Mutating a minibinder against a Novacetimonas restriction endonuclease

Target, a restriction endonuclease from Novacetimonas (possibly a single domain of it): MGEKRKQTSSKTEVHNEPAIEVKSNKVTLTVLNDTIRKKESVGAELIAIVSTQGFTKPAREEAKKRNISVAVIPEAVIIEHRKDREKDKK

Starting binder: SRLERLERRVRAQMVRDENGRLVPPDVIRLGGIEIEPNLPPSAYADDPPEAVARRRLEMARVMREAARREGGLAADAAELFEAALNQ

Structure prediction before any mutation:
Amino acid sequence: MGEKRKQTSSKTEVHNEPAIEVKSNKVTLTVLNDTIRKKESVGAELIAIVSTQGFTKPAREEAKKRNISVAVIPEAVIIEHRKDREKDKK
Amino acid sequence: SRLERLERRVRAQMVRDENGRLVPPDVIRLGGIEIEPNLPPSAYADDPPEAVARRRLEMARVMREAARREGGLAADAAELFEAALNQ
């Protein structure tokens, strides 16, 4: 018990392990809700979700209600970032 | 670097709320990236600016840790997302 990597109590804790999710598909409300439930089932809380293809309007509104950050980052932008990081590694 | 340039542009997009405090806009659009931070409004309205900055830094650390674990495309996406939230 030197340090806590994760809370060991599972009672009425308000602090779940923060989690993100990255999807390579368009995120619908169903996909968002399934993602939220998946994270909750393992003791995490979805705080951010990224899509390379976008979000439907209902998904954006639900994320806003739940204070979940959303981002649309096209795959091409991610690839350019990777190239720049490789060149700037040193 | 690109991350440093992105961070500066996000800071330049800050807006003032009805109380005159600098807060991020509802939507951040930079270089083909679109982000809605969706942070709790009460945190901004009730908190001093340094508390808001600290919350963003904590979120950025979580994103960096998740990026390290995920690797690949997810890691790159998380780094870009982190940069957009970091002041």

All structures and binding outcomes here are computed predictions, with no experimental measurements behind them.

The E34I/R69Y variant was predicted to be tolerated, performing about as well as the starting design. Strand residue 34 lost its salt bridge with target R60 but kept its backbone hydrogen bond with target V72, which isoleucine can make just as well. In the binder's second helix, R69 had only grazed target E17, and tyrosine found no steady partner. Neither mutation was kept.

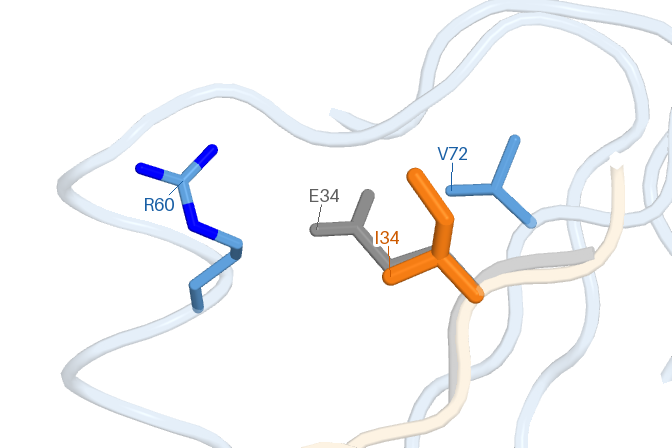
E34I near target R60 and V72, with the old side chain in gray, the new one in orange and target residues in blue. Only one of the repeated predictions is pictured each time, with dashes for its possible hydrogen bonds; the text goes by what most predictions agree on, which may be fewer bonds.

L80F outperformed the starting design in silico. In the binder's third helix, leucine had packed against target I73, I78 and H81, and phenylalanine retained I73 and H81. Nearby, binder F81 gained contact with target V70, while a few packing contacts elsewhere disappeared. The aromatic ring may have suited this largely hydrophobic patch, although the contacts showed no obvious net improvement. This variant became the parent sequence.

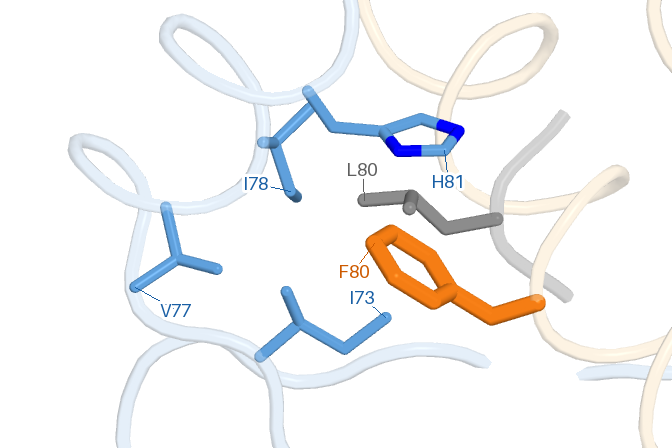
L80F with target I73, V77, I78 and H81.

R2E/E70R left predicted binding essentially unchanged. Position 2, in the binder's first helix, had no steady target contact before or after. In the second helix, E70 had formed a salt bridge with target K39 while sitting near the like-charged target E21, and arginine paired with E21 instead. Trading one salt bridge for another may have achieved little, and the parent sequence was retained.

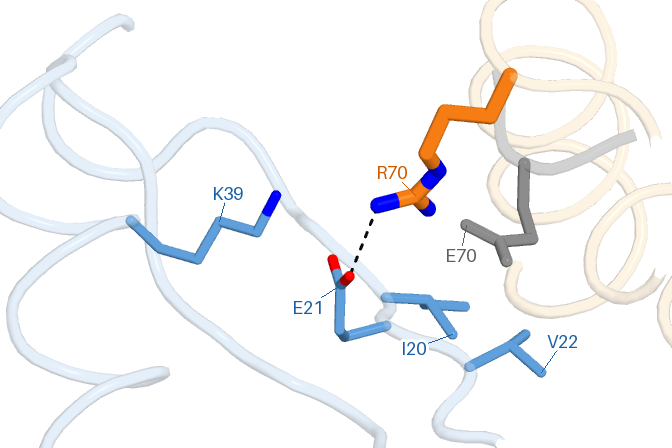
E70R with target I20, E21, V22 and K39, the old binder overlaid on the new pose.

F80R caused a large predicted loss and was discarded. Arginine lay against target V77 and H81, giving up the contact that phenylalanine had made with target I73. The binder also shifted, and its I33 lost contact with target V77. A charged group was probably a poor match for a patch that had accommodated both leucine and phenylalanine.

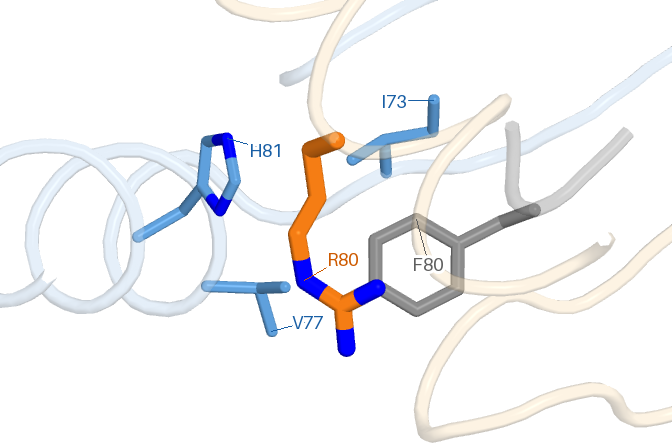
F80R with target I73, V77 and H81, the old binder overlaid on the new pose.

With I35E, predicted binding was far weaker, and the mutation was dropped. The original isoleucine, on the binder strand that pairs with the target, made only glancing contact with target V70 and A71. The variant could not be placed on the target with confidence, so any explanation was tentative. A carboxylate may have been costly to bury beside these nonpolar residues.

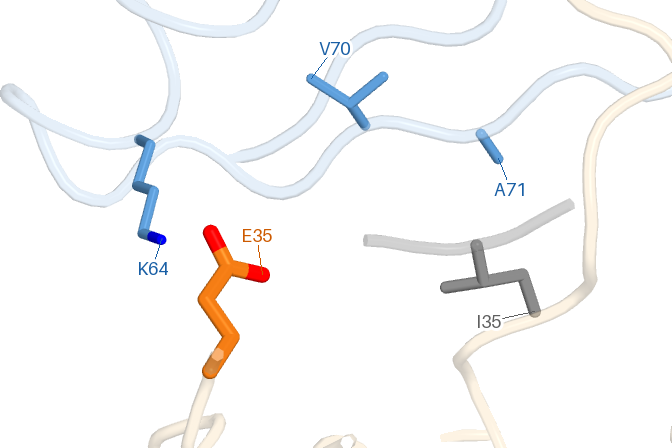
I35E near target K64, V70 and A71, the variant overlaid on the earlier design's pose.

I33K was predicted to be severely damaging. Isoleucine at this position of the same strand had rested against target V77, whereas the lysine variant gave no reliable binding arrangement. Replacing a branched hydrocarbon with a flexible, charged side chain plausibly disrupted hydrophobic packing beside the strand pairing. The parent sequence kept I33.

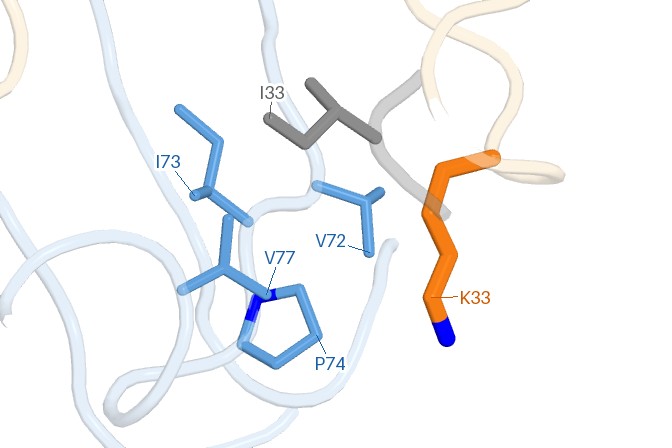
I33K near target V72, I73, P74 and V77, the variant overlaid on the earlier design's pose.

R2A/I33V underperformed the parent sequence by a wide margin in silico and was rejected. No trustworthy complex emerged. Binder R2 had lacked a steady target contact and had been replaced without penalty in R2E/E70R, so suspicion fell on I33V. Valine is one carbon shorter than isoleucine and might have packed less well against target V77, but neither mutation was tested alone.

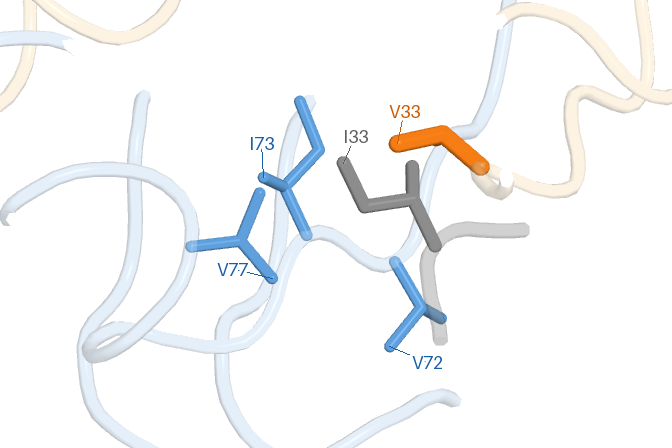
I33V with target V72, I73 and V77.

R56I produced a large predicted gain. Neither arginine nor isoleucine at this site in the second helix made steady contact with the target. However, the binder shifted, and its neighboring R55 gained hydrogen bonds to the side chain of target S69 and the backbones of target I47 and N67. Binder I33 lost contact with target V77, and binder A66 with target P18 and A19. The benefit was presumably indirect, perhaps arising from altered packing within the binder that positioned R55 better. The parent sequence now carried R56I/L80F.

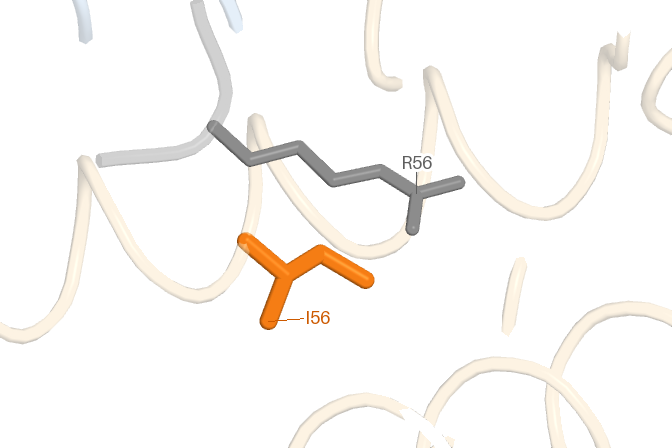
R56I, the old binder overlaid on the new pose, with no target residue close enough to be drawn.

The V62K/F80Y variant performed on a par with the parent sequence in silico. In the second helix, V62 had packed against target P18, A19, I20 and I47. Lysine kept P18 and I20, adding a salt bridge with target E17 and a hydrogen bond to the P18 backbone. Tyrosine at position 80 preserved phenylalanine's contacts with target I73 and V77 and also reached target H81. Binder N38 and R55 lost their hydrogen bonds to target N67, so gains and losses may have balanced. The pair was not adopted.

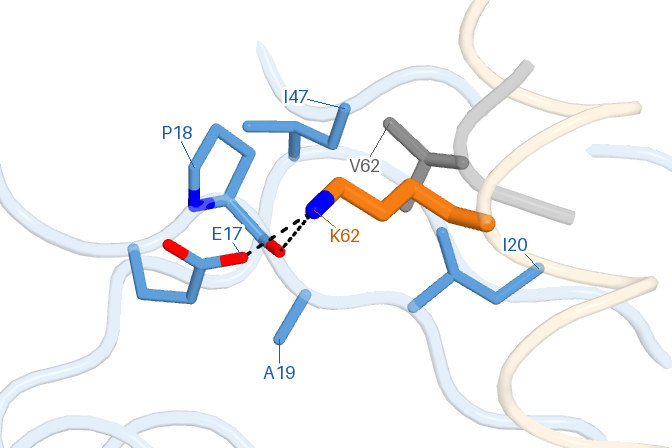
V62K with target E17, P18, A19, I20 and I47.

A66L was predicted to be tolerated, without an advantage. Alanine in the second helix had just brushed target I20, and leucine extended toward target E21 and V22 but touched all of them only lightly. The extra bulk apparently found no snug pocket, and alanine stayed.

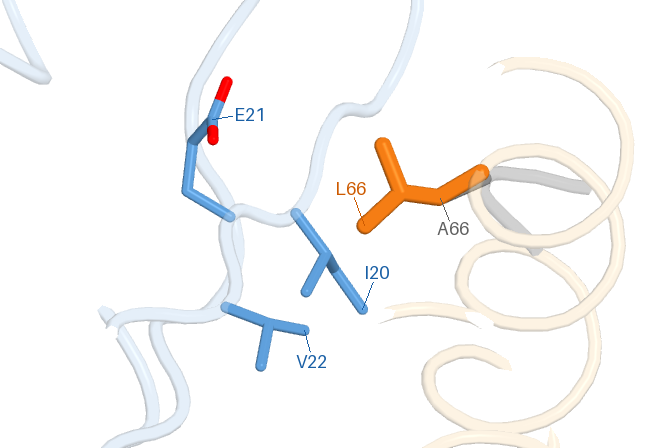
A66L with target I20, E21 and V22.

D46N made no appreciable difference to predicted binding. This binder loop position had no steady target contact as either aspartate or asparagine, consistent with its charge mattering little to the interface. The mutation was not carried forward.

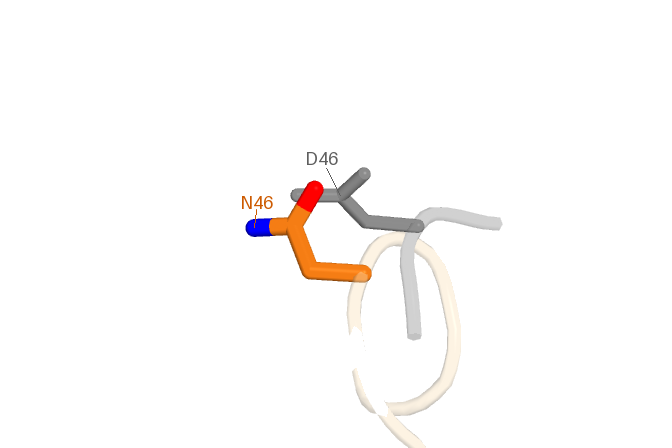
D46N, with no target residue close enough to be drawn.

For L73V, the predicted effect was neutral. Leucine in the third helix had lain across target V22, K23 and S24, while the shorter valine reached only V22. The longer reach thus seemed dispensable in this background, although the parent sequence retained leucine.

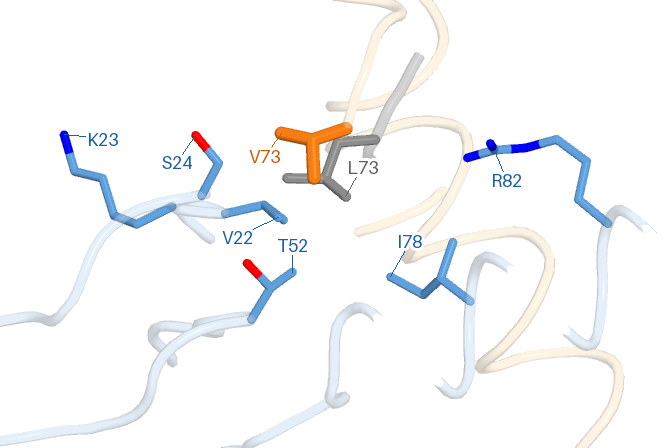
L73V with target V22, K23, S24, T52, I78 and R82.

I35T was also predicted to be tolerated and was not kept. Where isoleucine had been in marginal contact with target V70 and A71, threonine packed against A71 and hydrogen-bonded to the V70 backbone. Threonine is uncharged and shares isoleucine's strand-friendly branching. The earlier loss with glutamate therefore probably reflected charge or shape more than polarity itself, though it arose in a different parent sequence.

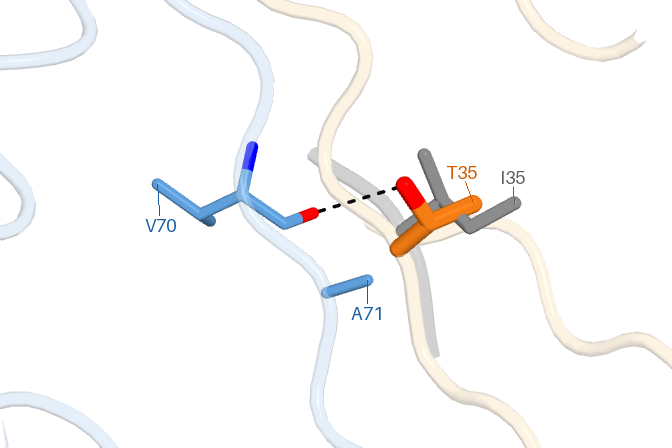
I35T with target V70 and A71.

N38M brought neither a predicted gain nor a loss. In the loop following the binder strand, asparagine had packed against target K64, N67 and I68, with hydrogen bonds to N67 and I68. Methionine gave up these bonds but extended the packing to target R60 and S69. Broader contact may have compensated for the lost polar interactions, and the parent sequence was unchanged.

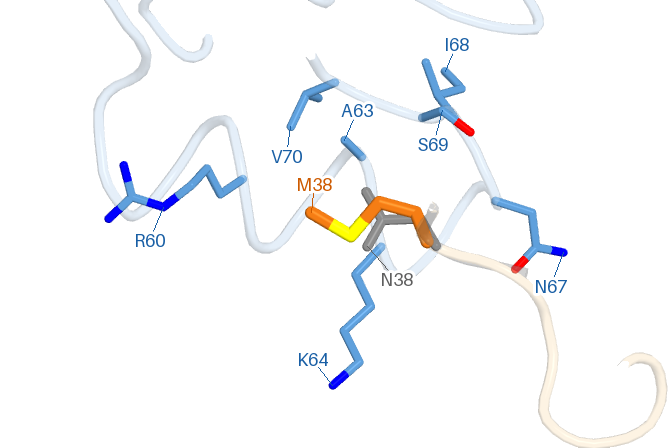
N38M with target R60, A63, K64, N67, I68, S69 and V70.

E36R/F80L was predicted to be advantageous. On the binder strand, arginine preserved glutamate's backbone hydrogen bond and packing with target V70, and it also packed against target R60 despite their like charges. Position 80 returned to leucine, keeping target V77 and exchanging target I73 for I78 and H81. Binder L73 also reached target I78. Added packing may have outweighed the charge repulsion, but neither mutation could be credited individually. Since L80F had helped earlier, the preferred residue at position 80 might depend on its surroundings. Both mutations entered the parent sequence.

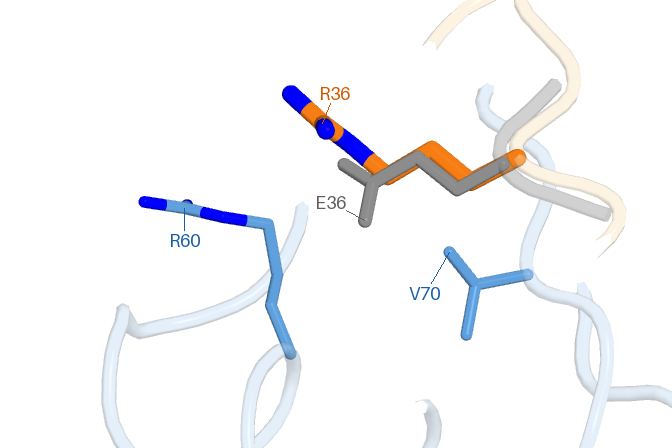
E36R with target R60 and V70.

With A77G, predicted binding stayed about the same. Alanine in the third helix had packed against target V22, whereas glycine only skimmed target I73. Binder M63 gained contact with V22, possibly making up for the missing methyl group. Alanine was retained.

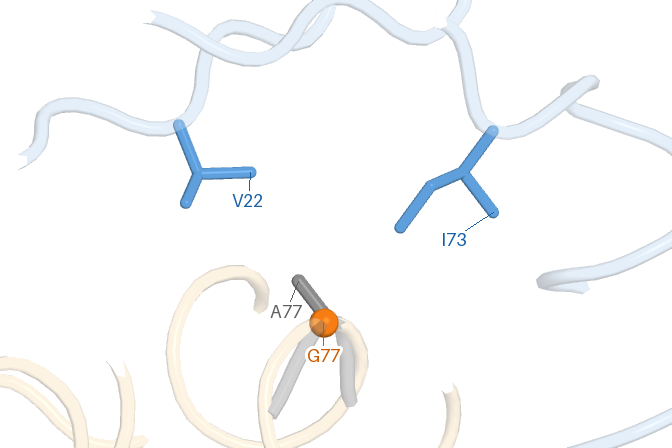
A77G with target V22 and I73.

The best design overall was the variant produced by E36R/F80L. With position 80 restored, it differed from the start only by E36R/R56I, yet its predicted binding was far stronger and its interface was modelled with confidence.

Final binder: SRLERLERRVRAQMVRDENGRLVPPDVIRLGGIEIRPNLPPSAYADDPPEAVARRILEMARVMREAARREGGLAADAAELFEAALNQ

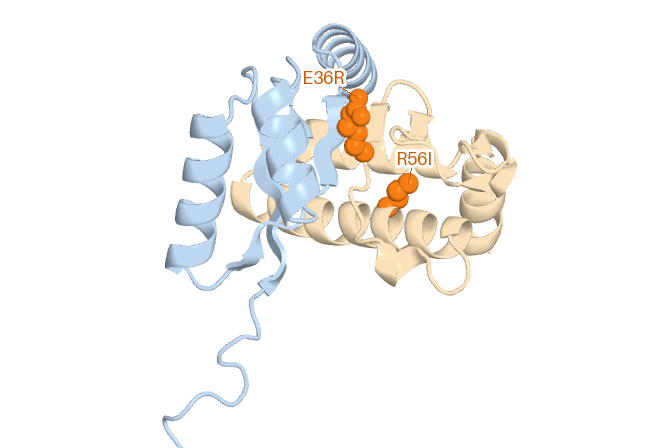
The final complex, with the target in pale blue, the binder in pale orange and side chains that differ from the start as orange spheres.

For this target, the predictions favored a binder strand whose backbone paired with target V70 and V72 through positions 36 and 34. Isoleucine was preferred at binder position 33, beside target I73, and position 35 accepted uncharged, branched isoleucine or threonine. In the following loop, position 38 met target K64, N67 and I68 about equally well as asparagine or methionine.

In the second helix, the predictions favored isoleucine over arginine at the noncontacting position 56, accompanied by R55 hydrogen bonds to target I47, N67 and S69. Binder M59, V62 and M63 supplied nonpolar packing around target I20. The third helix did well with an uncharged aliphatic or aromatic residue at position 80, facing target V77 and H81. Its acidic D76 and E79 formed salt bridges with target R85, and D76 also with target R82, although neither binder residue was mutated.

The substitutions to avoid, according to the predictions, were lysine and probably valine at binder position 33, glutamate at 35 and arginine at 80. Variants that introduced salt bridges with target E17 or E21 offered no net predicted gain, making those pairings a lower priority than preserving the strand pairing and the hydrophobic packing beside it.